# Editing a minibinder against a DUF4286 domain-containing protein

The target is a DUF4286 domain-containing protein from the Bacteroidota/Chlorobiota group.

Target sequence: MIIYQVEVTVPQDLVEQWLDYMTSHHIDDVVNTGLFVSSELVRVVDPSWDEHVVFRVRYSCESHDKLSRYRSEFAPALMADHTRIFGDRVSAVRTVTEKVWSTHR

Starting binder: DFLDYFMEFWDEYERLKLRRILRKDRGEEPDEEDEELYYALKEFIEAYYYYLDEGDEEPFLAFFEFLANN

Modelled complex:
């Protein structure tokens, strides 16, 4: 399982707008490409900041090939959609990880 | 490869943007070299918006070539 993570730094006054944008359509637009099996959105509670909140959006992908297809076919336009709205005040830093091991209970 | 450079430029823009945001939150002045690169990459991103809106890739590709060679 490949995890495509976007870590987003959002100023306090934009948190409500950003959460609405992400949960109303943007995350669904990513998942509905058919290239991810699941998604989750988490807030970083520690460390914390007075001026902003850090969120992590995680998309689970079954293969590097499917992630590569997402990045070539969909990512540029979806990244542009978010960045055009939130501009200079919100950053989105991306990482790719591969699940090495997990415990299920 | 075009896509690899595009993603590298976009990722660098986002990293510079984060550094800029954090410096401002700490009450610090922006770093001059970061600012120069940030605005250059921002112009690249905005040229991509023009391409999406107008369908004319020539200005975007010309600017992309400029950045890739510098």
């Amino acid at each position: 399982m490949i995890i495509y993570q976007v870590e987003v730094t959002v100023p306090q006054d934009l948190v409500e707008q950003w959460l609405d944008y992400m949960t109303s359509h943007h995350i669904d637009d990513v998942v509905n490409t058919g290239l991810f099996v699941s998604s989750e959105l988490v807030r970083v509670v520690d460390p914390s900041w007075d001026e902003h909140v850090v969120f992590r959006v995680r998309y689970s992908c079954e293969s590097h090939d499917k992630l590569s297809r997402y990045r070539s076919e969909f990512a540029p336009a979806l990244m542009a959609d978010h960045t055009r709205i939130f501009g200079d005040r919100v950053s989105a830093v991306r990482t790719v990880t591969e699940k090495v091991w997990s415990t299920h209970r | 490869d075009f896509l690899d450079y595009f993603m590298e430029f976009w990722d660098e823009y986002e990293r510079l943007k984060l550094r800029r945001i954090l410096r401002k939150d700490r009450g610090e002045e922006p770093d001059e070299e970061d600012e120069e690169l940030y605005y250059a990459l921002k112009e690249f991103i905005e040229a991509y918006y023009y391409y999406l809106d107008e369908g004319d890739e020539e200005p975007f590709l010309a600017f992309f070539e400029f950045l890739a060679n510098n």

All structures and binding effects here were predicted by computation, not measured in a laboratory.

## Design 1: Phe6Trp/Glu14Ala

Against the starting binder, Phe6Trp/Glu14Ala was predicted to be far weaker. No reliable pose emerged. In the parent, binder Phe6 rested on target Pro76, and Glu14 hydrogen-bonded to the backbone of target Ala92. Alanine's side chain cannot make that bond, and tryptophan may have been too bulky.

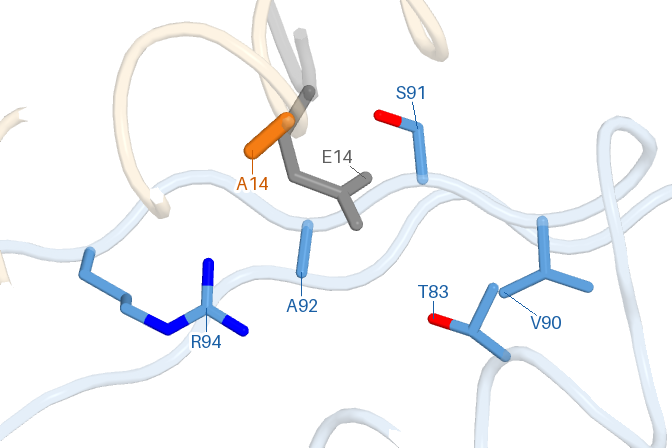
Glu14Ala near target Ser91, Ala92 and Arg94, with the old side chain gray, the new one orange and target residues blue. These views use one predicted model apiece and draw its polar contacts as dashes; the description keeps to bonds found in a majority of the models.

## Design 2: Tyr13Asn/Leu18Asn

If tested, Tyr13Asn/Leu18Asn should come out behind the parent. Binder Leu18 had lain against target strand residues Thr9, Ser91 and Val93. Asparagine hydrogen-bonded to the first two, perhaps a poor trade for burying a hydrophobic side chain. Position 13 lost an already marginal contact.

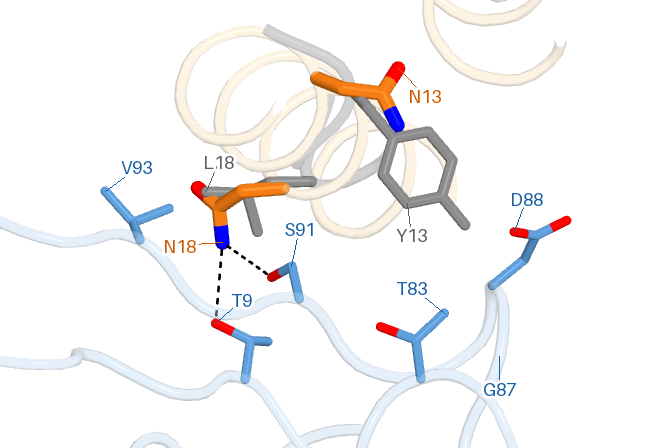
Leu18Asn and Tyr13Asn with target Thr9, Thr83, Ser91 and Val93.

## Design 3: Leu18Glu/Asp25Glu

With Leu18Glu/Asp25Glu, predicted association deteriorated. Binder Glu18 left target Thr9 and sat near target Glu7, a likely repulsion. Glu25, like the aspartate before it, hydrogen-bonded to target His52 beside the like-charged Glu51.

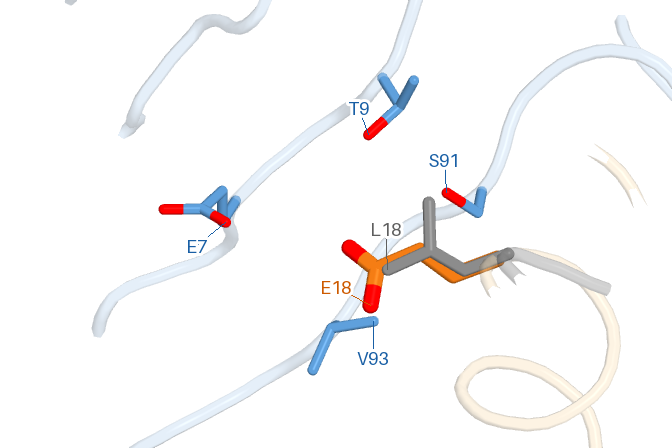
Leu18Glu with target Glu7, Thr9, Ser91 and Val93.

## Design 4: Leu3Ile/Tyr49Ile

Leu3Ile/Tyr49Ile was computed to bind more strongly, and became the new parent. Both isoleucines reached more of a target helix. Binder position 3 added Arg71 to its contact with Ser72, while position 49 added Thr83 to Ala80 and Arg84. Branched hydrophobic side chains may fit this surface well, though either edit could account for the gain.

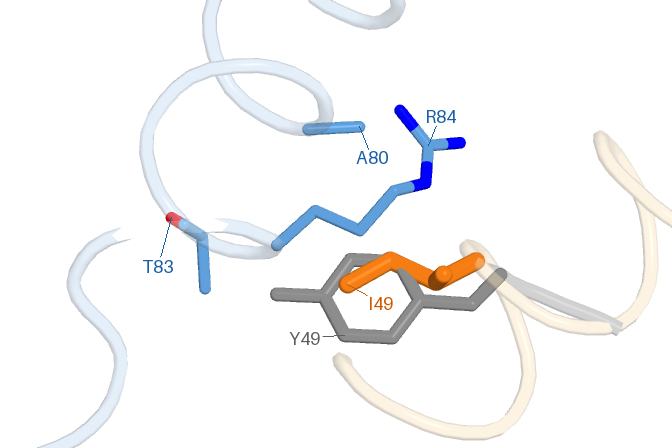
Tyr49Ile with target Ala80, Thr83 and Arg84.

## Design 5: Asp25Leu/Tyr38Leu

In a test, Asp25Leu/Tyr38Leu would be expected to trail the parent badly. The complex could not be modelled with confidence. Binder Asp25 and Tyr38 had hydrogen-bonded to target His52 and Asp88, respectively, and leucine could replace neither bond.

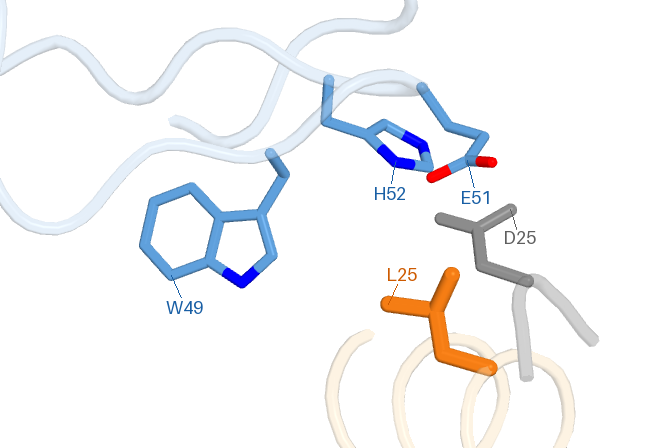
Asp25Leu, overlaid on the parent's pose, near target Trp49, Glu51 and His52.

## Design 6: Lys17Tyr/Asp53Asn

Modelled association fell sharply with Lys17Tyr/Asp53Asn, leaving no trustworthy pose. Binder Lys17 had hydrogen-bonded to the backbone of target Gly87 and Val90, a loop that a rigid ring probably cannot reach in the same way. Neutral Asn53 also gave up the charge behind a salt bridge to target Arg84.

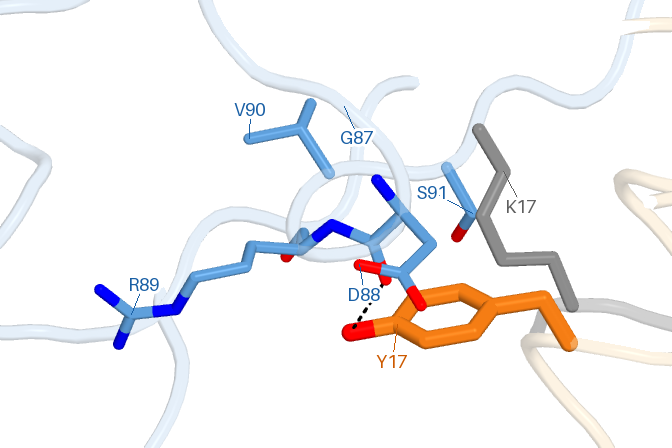
Lys17Tyr beside the target loop from Gly87 to Val90.

## Design 7: Leu37Arg/Glu57Lys

Leu37Arg/Glu57Lys was predicted to be stronger than the parent, and both edits were carried forward. Neither position touched the target steadily, before or after. Elsewhere, binder Arg15 gained contact with target Val93, Ile21 left target Arg89, and Asp25 no longer sat so near the charge of target Glu51. The binder became less negative, which might suit an acidic target, but the contacts offer no clear explanation.

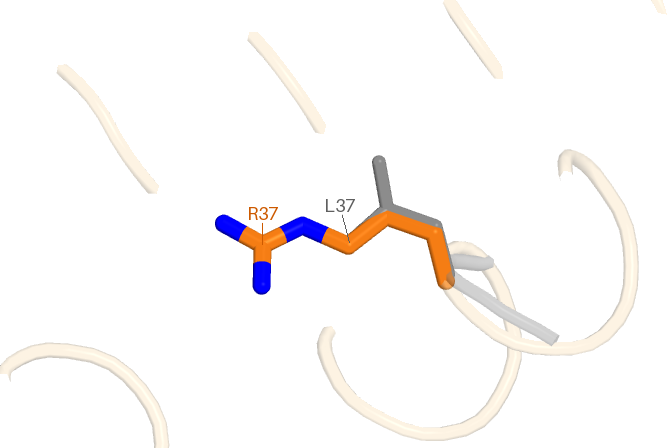
Leu37Arg, with no target residue close enough to draw.

## Design 8: Ile3Val/Trp10Tyr

Put to the test, Ile3Val/Trp10Tyr should fall behind the parent. The shorter binder Val3 lost target Arg71. Trp10 had covered target Met79, Ala80 and Thr83; tyrosine hydrogen-bonded to all three but packed only against Met79. Binder Ile49 also lost Ala80. Nonpolar coverage may matter more on this helix than added hydrogen bonds.

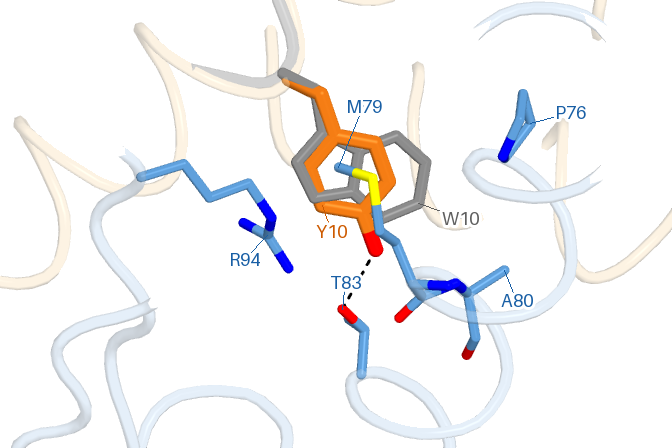
Trp10Tyr with target Met79, Ala80 and Thr83.

## Design 9: Asp25Ser/Tyr48Leu

With Asp25Ser/Tyr48Leu, computed association deteriorated severely. Binder Ser25 still touched target Glu51 but lacked the hydrogen bond to His52. Leu48 lost the tyrosine's contacts with target Pro76 and Ala80, probably for want of reach.

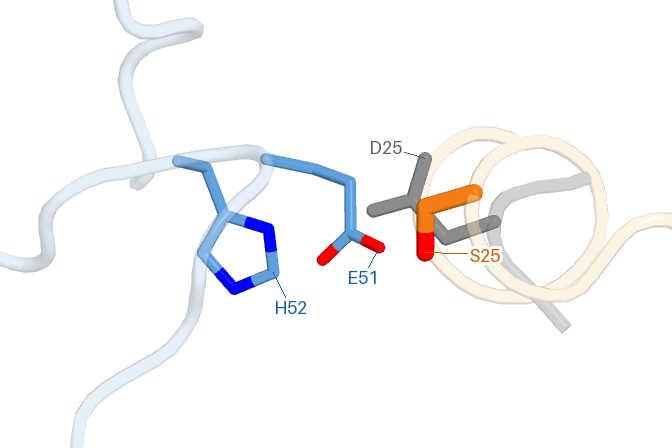
Asp25Ser with target Glu51 and His52.

## Design 10: Tyr5Val/Ala40Leu

Tyr5Val/Ala40Leu and the parent were about equivalent in predicted binding, so the parent stayed. Neither binder position made lasting contact with the target in either version. Binder Arg15 slipped off target Val93 and Tyr48 off target Ala80, suggesting that those particular contacts were dispensable.

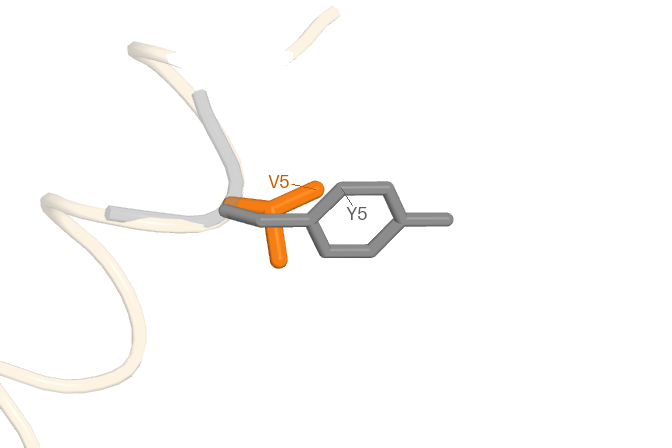
Tyr5Val, with no target residue near enough to show.

## Design 11: Leu18Ile/Asp25Tyr

If tested, Leu18Ile/Asp25Tyr should finish far behind the parent. Its placement on the target was uncertain. Isoleucine branches nearer the backbone than binder Leu18, which may have spoiled the fit against target Thr9 and Ser91. Tyrosine also put a large ring where the small Asp25 had bonded to target His52.

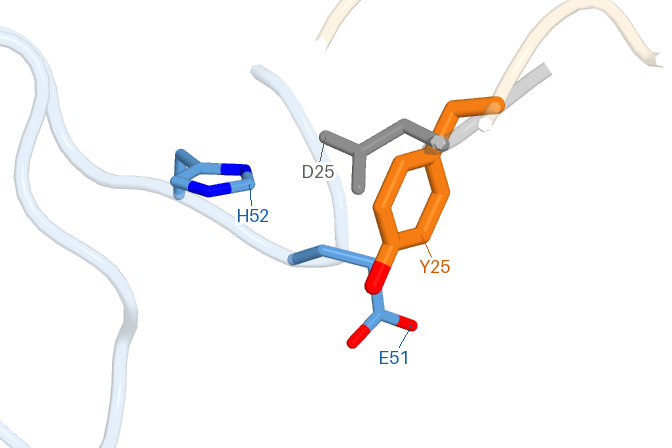
Asp25Tyr, superimposed on the parent's pose, beside target Glu51 and His52.

## Design 12: Asp25Leu/Ile49Asp

Predicted association dropped steeply with Asp25Leu/Ile49Asp. Binder Leu25 lay against target Glu51 and His52 without a hydrogen bond. Asp49 only grazed target Ala80, losing the isoleucine's contacts with Thr83 and Arg84. Despite the opposite charge, it formed no salt bridge to that arginine.

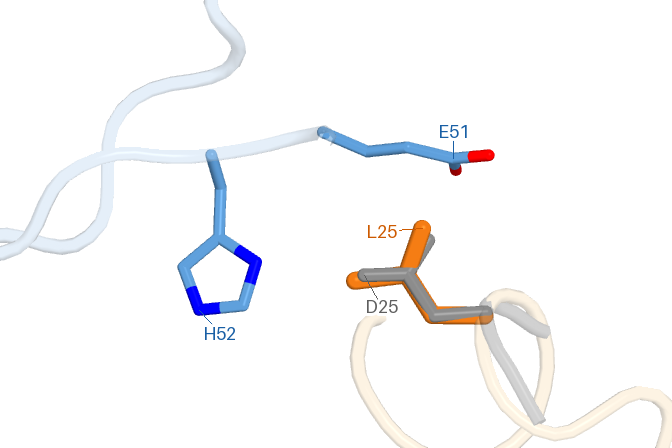
Asp25Leu with target Glu51 and His52.

## Design 13: Lys17Leu/Tyr48Ile

Relative to the parent, Lys17Leu/Tyr48Ile was modelled as much weaker. Binder Leu17 touched target Asp88 and Ser91 but could not replace the lysine's bonds to the loop backbone. Ile48, like leucine earlier, lost target Pro76 and Ala80. A new salt bridge from binder Asp11 to target Arg71 apparently did not compensate.

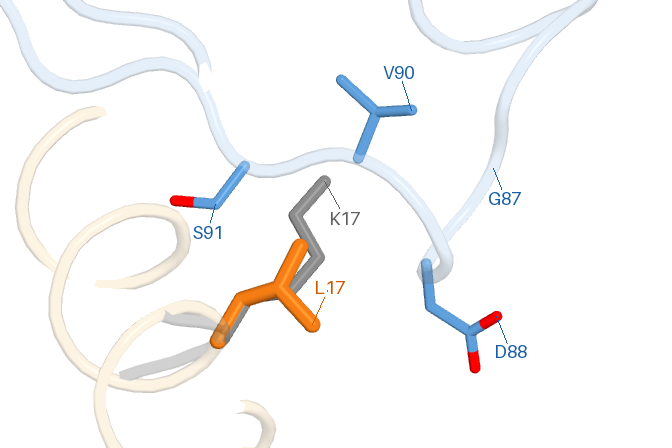
Lys17Leu with target Gly87, Asp88, Val90 and Ser91.

## Design 14: Lys17Ile/Asp53Tyr

Lys17Ile/Asp53Tyr would be expected to test behind the parent. Binder Ile17 also lacked the bonds to target Gly87 and Val90. Tyr53 traded a salt bridge for hydrogen bonds to target Asp81 and Arg84. These, with new contacts such as binder Leu52 on target Ala77, may explain why the loss was milder than in other designs replacing Lys17.

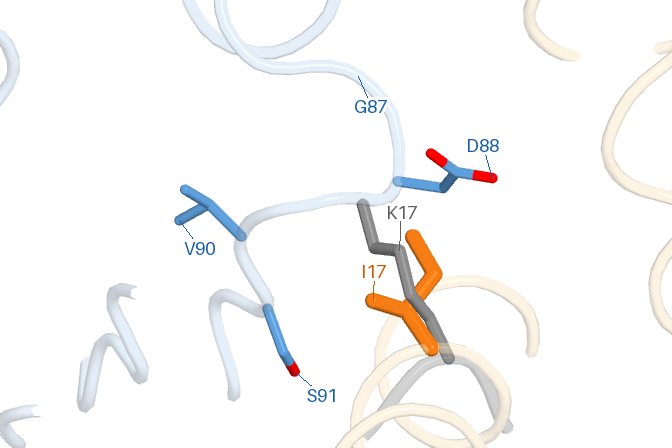
Lys17Ile with target Gly87, Asp88, Val90 and Ser91.

## Design 15: Glu14Arg/Arg15Ala

With Glu14Arg/Arg15Ala, computed association worsened greatly, and no dependable pose was found. Binder Glu14 and Arg15 had hydrogen-bonded to the backbone of target Ala92 and Arg94, respectively. Reversing one charge and truncating the other side chain plausibly released this strand.

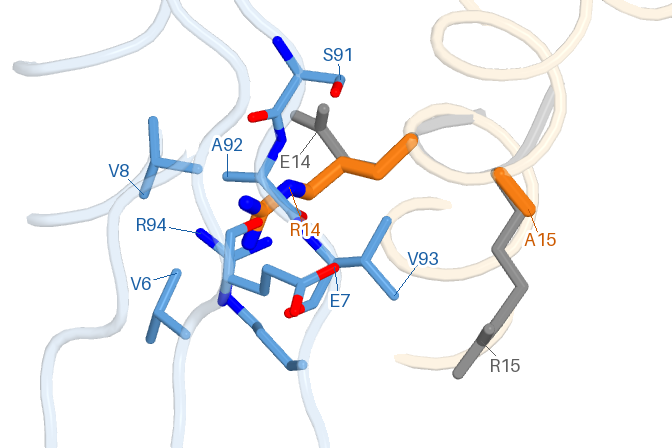
Glu14Arg and Arg15Ala, laid onto the parent's pose, along target Ser91 to Arg94.

## Design 16: Phe6Tyr/Lys17Leu

Phe6Tyr/Lys17Leu was predicted to be far weaker than the parent. Binder Tyr6 kept the phenylalanine's contact with target Pro76, while Leu17 again lost the bonds to target Gly87 and Val90. That makes the lysine edit the likelier cause, though the added hydroxyl could have contributed.

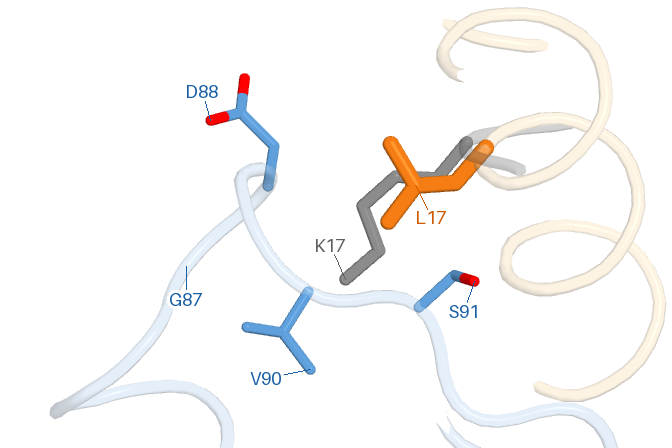
Lys17Leu beside target Gly87, Asp88, Val90 and Ser91.

## The final binder

The best was design 7, carrying Leu3Ile/Leu37Arg/Tyr49Ile/Glu57Lys. It had a confidently modelled interface and was predicted to bind far better than the starting binder.

Final sequence: DFIDYFMEFWDEYERLKLRRILRKDRGEEPDEEDEERYYALKEFIEAYIYYLDEGDKEPFLAFFEFLANN

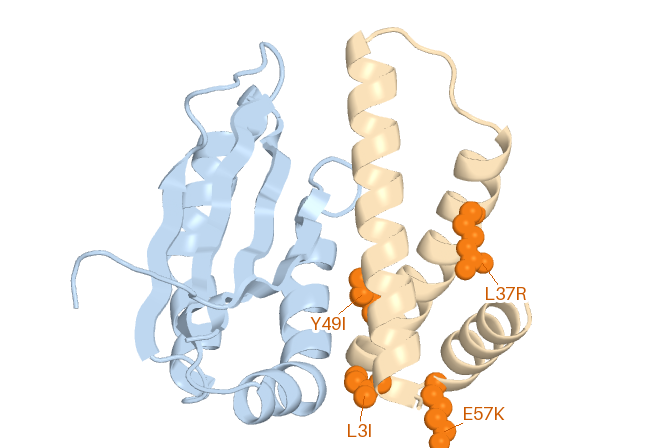
The final complex, with the target pale blue, the binder pale orange and the changed side chains as orange spheres.

## What this target wants

Along the target helix from Arg71 to Arg84, the predictions favor hydrophobic coverage: binder Ile3, Met7 and Ile49, with large rings at Phe6, Trp10 and Tyr48. On the neighboring strands, they favor Leu18 against target Thr9 and Ser91.

They also favor keeping specific polar partners. Binder Lys17 bonded to the backbone of target Gly87 and Val90, Glu14 and Arg15 to the strand backbone, and Asp25 to target His52. Binder Lys42 and Asp53 formed salt bridges with target Asp88 and Arg84. Outside the interface, Arg37 and Lys57 were favored together, for unclear reasons.

The predictions argue against hydrophobic replacements for Lys17 or Asp25, polar residues at 18, an acid at 49 and aliphatic side chains at 48. Because every design paired two edits, these preferences for individual positions remain inferences.